# A helical minibinder against the lipid A deacylase PagL

A phenylalanine projects from a strand of the lipid A 3-O-deacylase (PagL) of Ruegeria, at the point where a hydrophobic surface meets an acidic loop. It is the landmark of the site occupied here by a 63-residue minibinder.

The target sequence is: MKNLLSSAAFLAFSTAAQAQSVIFGAGYADYSDSSSIDQAIFSLEYQHRPFHEATRFSAALGAALSVDEDGNTHIGAGVIGVYSFADRWFVEGSVMPGFYSEANELNDLGGSFQIRSLFGLGYTLNNGNDISLAVTHKSNASTQEENPGVNALLLRYHLNF

The starting binder sequence is: TINELRARLALEAAIKAYGPDGPEALEAYQEENRKLAIKLAKIYLKKIYYFFFKRRRRKKKKK

That phenylalanine, target Phe42, lies beneath the binder's second helix, together with target Phe24, Leu44 and Val67. The binder's first helix crosses a more polar region around target Arg88, Thr124 and Asp130. Each mutant is compared with its parent, the best design up to that point. All structures and outcomes come from computational prediction and assessment of the interface, with nothing measured.

## The second helix and the acidic loop

The binder change Arg55→Lys is predicted to be tolerated, and the parent stays. Arginine, on the second helix, forms a salt bridge with target Asp70 and a hydrogen bond to the backbone of target Glu69. Lysine keeps the charge but only grazes target Asp70 and Gly71, which suggests that these particular polar links contribute little.

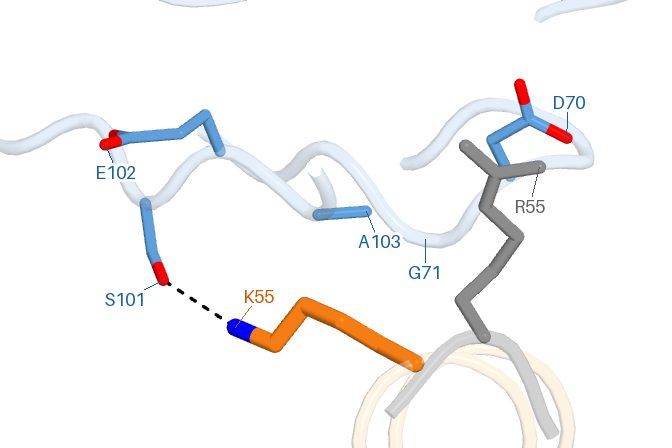
Arg55→Lys near target Asp70 and Gly71, with the old binder laid onto the new pose, the old side chain gray, the new one orange and target residues blue. In every panel, a dashed line is a polar contact in that particular model; the text counts only contacts that most of the models share.

Lys59→Arg, a turn farther along the binder, leaves predicted binding about the same and is not kept. Neither side chain makes a lasting contact with the target. Distant new contacts, from binder Glu4 to target Thr15 and binder Ala7 to target Ser14, bring no evident benefit.

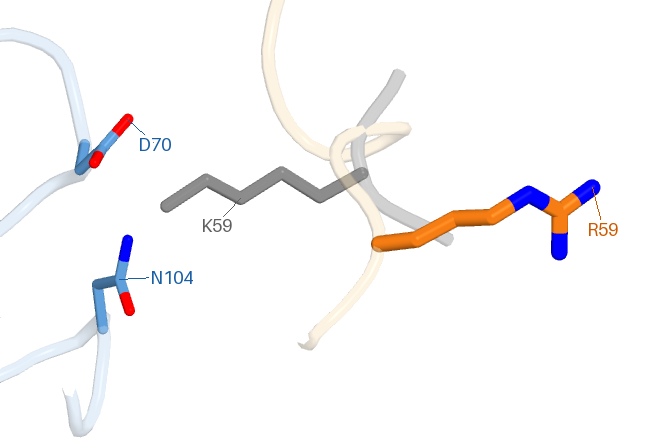
Lys59→Arg, shown with target Asp70 and Asn104.

The binder double mutant Ala41→Tyr and Phe51→Thr is level with the parent by the score and does not replace it. Tyrosine rests on target Leu44 as alanine does, while threonine trades target Phe42 and Glu69 for Val67. Binder Lys47 now reaches target Phe42, but contacts elsewhere with target Gln18, Val22 and Phe161 are lost. The two changes may each be neutral, or they may cancel.

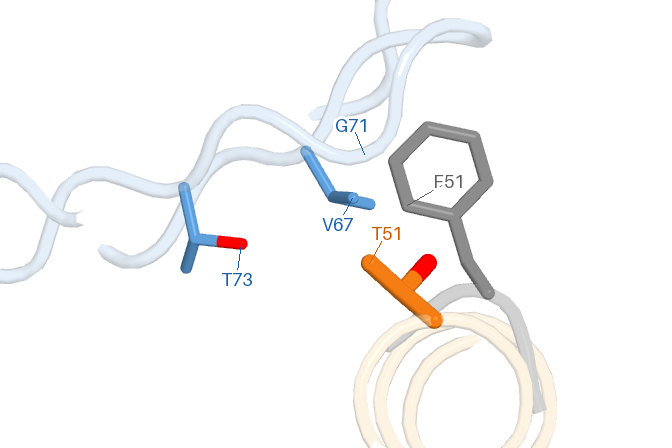
Phe51→Thr with target Val67, Gly71 and Thr73, the old binder superimposed on the new pose.

Binder Tyr44→Phe is predicted to be neutral, so tyrosine remains. Tyrosine lies against target Phe24, Phe42 and Leu44 and hydrogen-bonds to the backbone of target Gly25. Without the hydroxyl, the ring sits on target Phe42, Ser43, Leu44 and Leu65. Nonpolar packing appears able to stand in for the hydrogen bond.

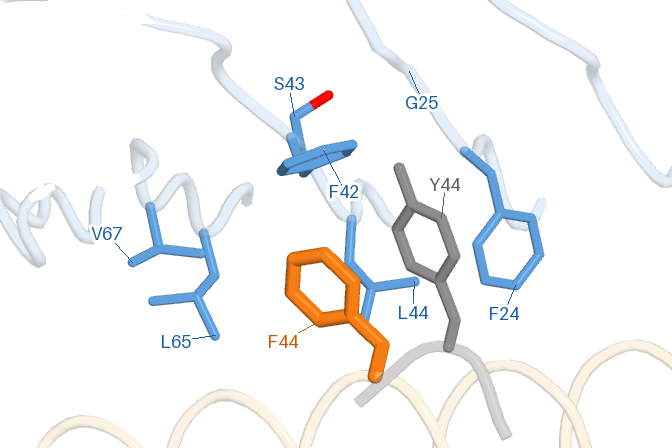
Tyr44→Phe among target Phe24, Gly25, Phe42, Leu44 and Leu65.

## Along the first helix

With Ala10→Ser in the binder, predicted binding is essentially unchanged, and the parent stands. Alanine touches target Gln18, whereas serine merely brushes target Asn127 and Gly128, finding no hydrogen-bond partner on the target. Far away, binder Phe52 loses its contact with target Gly71.

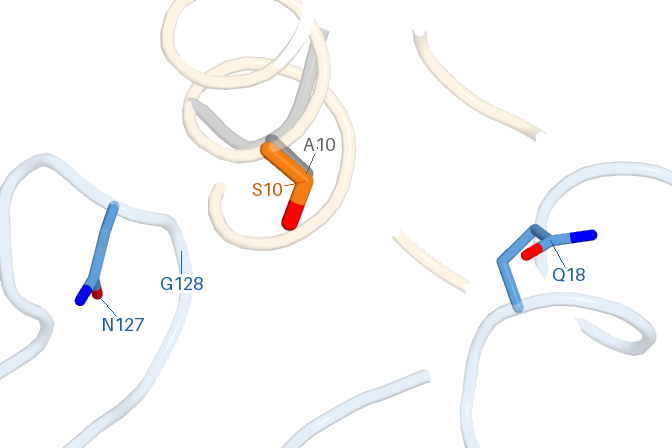
Ala10→Ser beside target Gln18, Asn127 and Gly128.

The binder mutant Asn3→Trp is neither superior nor inferior by the score and is set aside. Asparagine meets target Pro50 and hydrogen-bonds to target Glu53. The indole gives up that bond and spreads over target Gln18, Ala19, Gln20, Pro50 and Asn160, while binder Ala10 parts from Gln18. Covering more surface does not by itself improve the prediction.

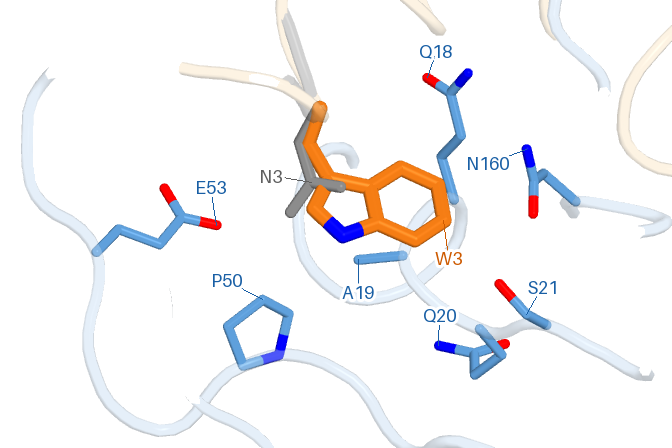
Asn3→Trp with target Gln18, Gln20, Pro50, Glu53 and Asn160.

Leu5→Ala in the binder is predicted to be highly advantageous, and this mutant becomes the parent. Leucine presses against target Arg88 and Thr124, while alanine hardly reaches target Asp87 and Thr124. The gains appear nearby: binder Arg8 forms a salt bridge with target Asp87, and binder Leu9 settles on target Thr124. A plausible reading is that leucine acts as a wedge, and that removing it lets the next turn of the helix engage.

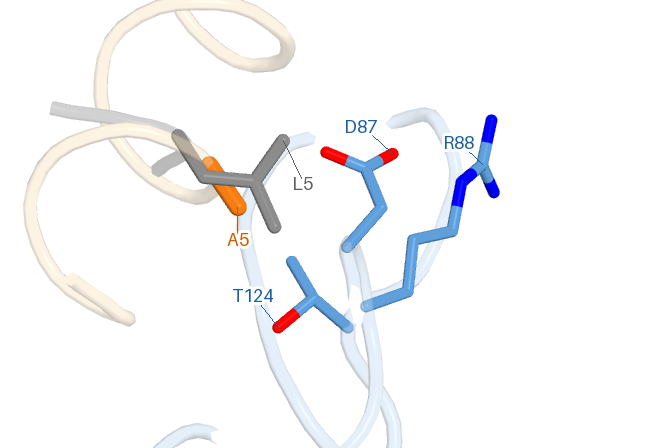
Leu5→Ala facing target Asp87, Arg88 and Thr124.

Binder Tyr18→Asn is predicted to impair binding severely and is discarded. Neither residue has a stable contact with the target, and the only new contact joins binder Pro23 to target Phe10, so the interface does not explain the loss. Tyrosine may support the binder's own fold, a role for which the smaller, less helix-friendly asparagine would be poorly suited.

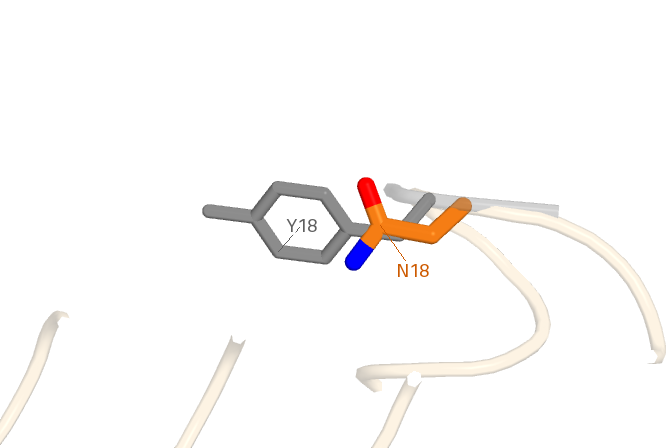
Tyr18→Asn, with no target residue close enough to be drawn.

## The aromatic patch and the chain ends

For binder Tyr44→Arg, predicted binding is far weaker, and the parent is retained. Tyrosine covers target Phe24, Phe42 and Leu44 and bonds to the Gly25 backbone, but the arginine mutant cannot be placed reliably, so its contacts are unknown. Since phenylalanine is tolerated here, the likely problem is a charge on a hydrophobic patch, more than the missing hydroxyl.

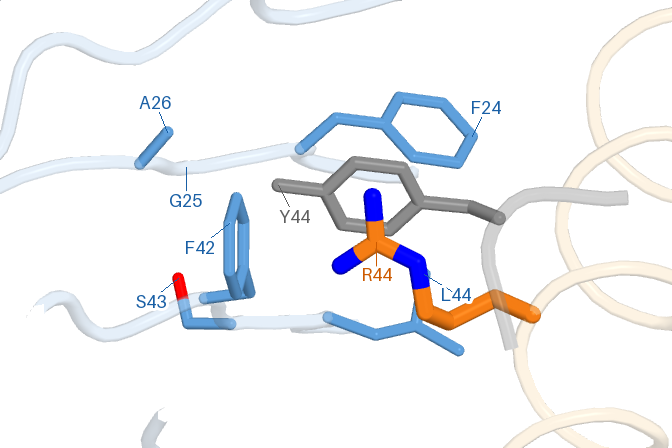
Tyr44→Arg with target Phe24, Gly25, Phe42 and Leu44.

Thr1→Ser, at the binder's amino terminus, is predicted to improve binding and is carried forward. Threonine leans on target Thr55 and shares a backbone-to-backbone hydrogen bond with it. Serine, shorter by a methyl group, makes only glancing contact with target Thr55 and Ser84. These sparser contacts do not account for the gain.

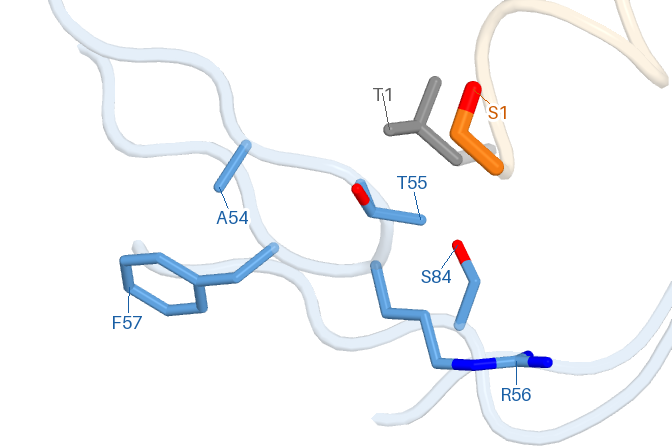
Thr1→Ser near target Ala54, Thr55, Arg56 and Ser84.

The binder mutant combining Phe51→Tyr and Lys63→Asn is superior by the score, and both changes pass into the parent. Before the change, Phe51 touches only target Glu69; tyrosine spans target Glu69 and Phe42, although binder Tyr44 lets go of Phe42. A ring with a polar tip plausibly suits this border between hydrophobic strand and acidic loop. Binder position 63 stays clear of the target in both forms, but the changes are not tested apart, so neither can claim the credit.

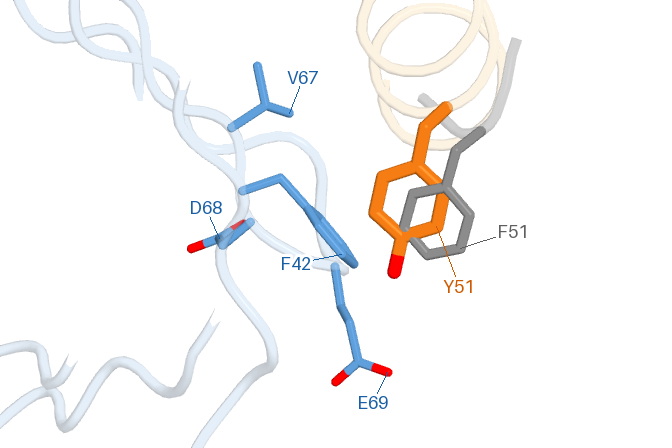
Phe51→Tyr beside target Phe42, Val67, Asp68 and Glu69.

Binder Lys47→Phe is predicted to be tolerated but is not adopted. Lysine has no persistent partner on the target, and phenylalanine reaches target Phe42. The added aromatic contact may be redundant, since binder Tyr51 already engages that ring.

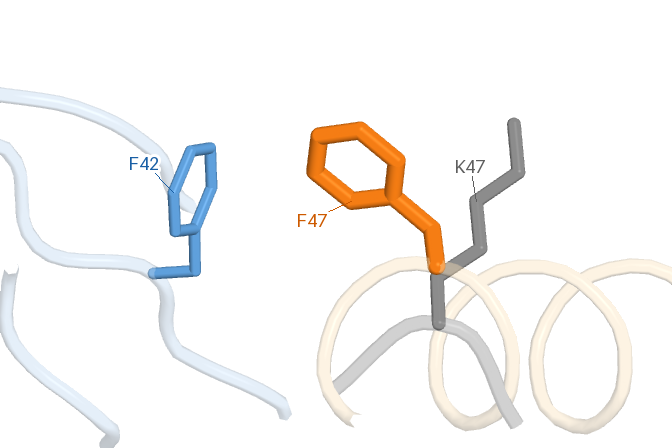
Lys47→Phe next to target Phe42.

## The Asp87 loop and the Leu44 surface

Together, the binder changes Ala5→His and Leu40→Val are predicted to be very damaging, and neither is kept. Histidine contacts target Asp87 and Thr124 and hydrogen-bonds to the Asp87 backbone, yet the salt bridge from binder Arg8 disappears. So do the backbone hydrogen bond from binder Ile2 to target Ser84 and the contact of binder Asn33 with target Leu159, although binder Tyr44 regains target Phe42.

Renewed bulk at position 5 would fit the wedge inferred for leucine. However, valine, which still touches target Phe24, favors helices less than leucine does and may share the blame.

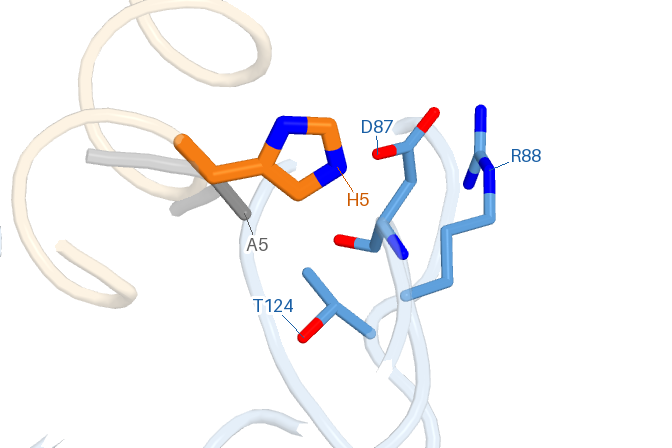
Ala5→His facing target Asp87, Arg88 and Thr124.

Predicted binding is weaker with binder Ala41→Glu, so alanine stays. Both side chains lie on target Leu44. Binder Tyr44 picks up target Phe42, but binder Ile2, Ala10 and Leu26 lose their respective links to target Ser84, Gln18 and Phe13. The larger tyrosine is tolerated here in an earlier double mutant, so a carboxylate on a nonpolar surface is a likelier cause than size.

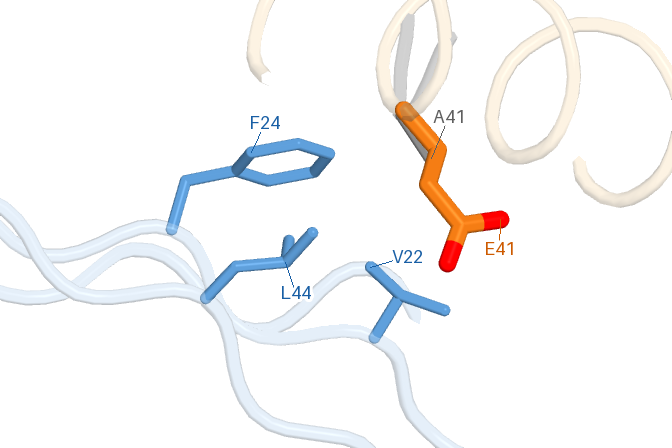
Ala41→Glu with target Val22, Phe24 and Leu44.

Arg8→Gln with Pro23→Phe gives a binder that is inferior by the score, and the parent is unchanged. Arginine pairs with target Asp87, despite lying near the like charge of target Arg88; glutamine holds on to neither. Proline only skims target Phe13, whereas phenylalanine nestles against target Phe10 and Phe13. Binder Ile2 also loses its bond to target Ser84, and binder Tyr51 leaves target Phe42. The broken salt bridge may outweigh the new aromatic packing, but the two changes cannot be separated.

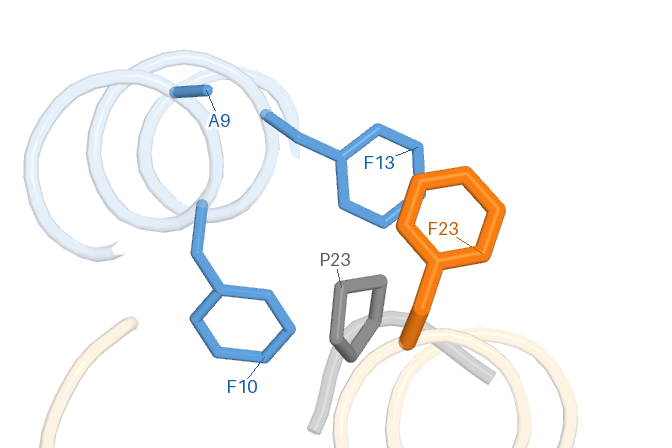
Pro23→Phe near target Ala9, Phe10 and Phe13.

Binder Tyr44→Met makes little difference to predicted binding and is not retained. Methionine gives up target Phe24 and the hydrogen bond to Gly25, lying instead across target Phe42, Ser43 and Leu44. Binder Tyr51 and Arg55 gain hydrogen bonds to the backbone of the acidic loop, while binder Asn33 and Tyr51 lose target Phe161 and Phe42, respectively. Taken with phenylalanine and arginine, this suggests that position 44 needs hydrophobic character but not necessarily a ring.

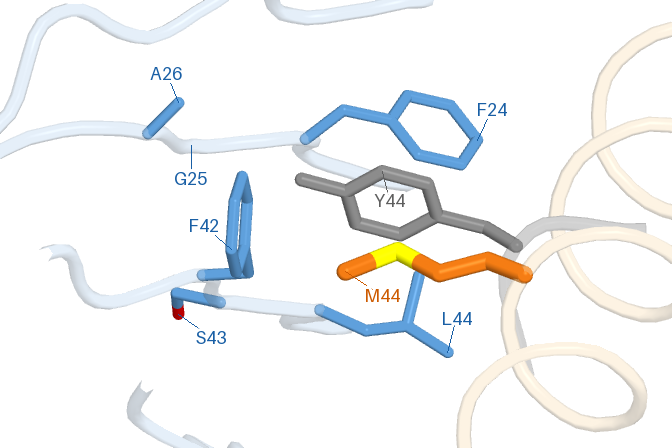
Tyr44→Met among target Phe24, Gly25, Phe42, Ser43 and Leu44.

## The interface as a whole

The best design carries Thr1→Ser, Leu5→Ala, Phe51→Tyr and Lys63→Asn. Its predicted binding is much stronger than that of the starting binder, and its interface is modelled with confidence.

Its sequence is: SINEARARLALEAAIKAYGPDGPEALEAYQEENRKLAIKLAKIYLKKIYYYFFKRRRRKKKKN

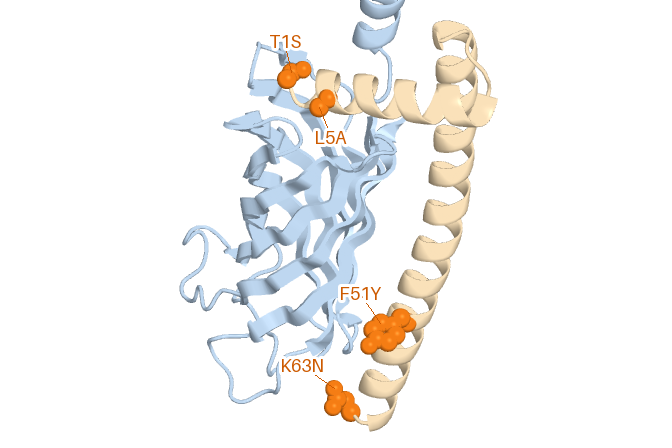
The final complex, with the target pale blue, the binder pale orange and the side chains that differ from the start as orange spheres.

The predictions favor a hydrophobic helical face, with binder Ala37, Leu40, Ala41, Tyr44, Leu45 and Ile48 laid over target Val22, Phe24, Phe42, Leu44 and Val67. Binder position 44 accepts tyrosine, phenylalanine or methionine. Toward the acidic loop, position 55 takes arginine or lysine, and Tyr51 is favored in combination with Asn63. At the binder's other end, the preferred arrangement is serine at position 1 and a small residue at position 5, which appears to let Arg8 reach target Asp87.

The predictions disfavor charge on the hydrophobic face, whether glutamate at binder position 41 or arginine at 44, and asparagine in place of Tyr18, even though that residue lies outside the interface. Extra aromatic bulk at positions 3 and 47 earns nothing. What they favor for this target is an uncharged surface over its hydrophobic strands and room for a salt bridge at the Asp87 loop.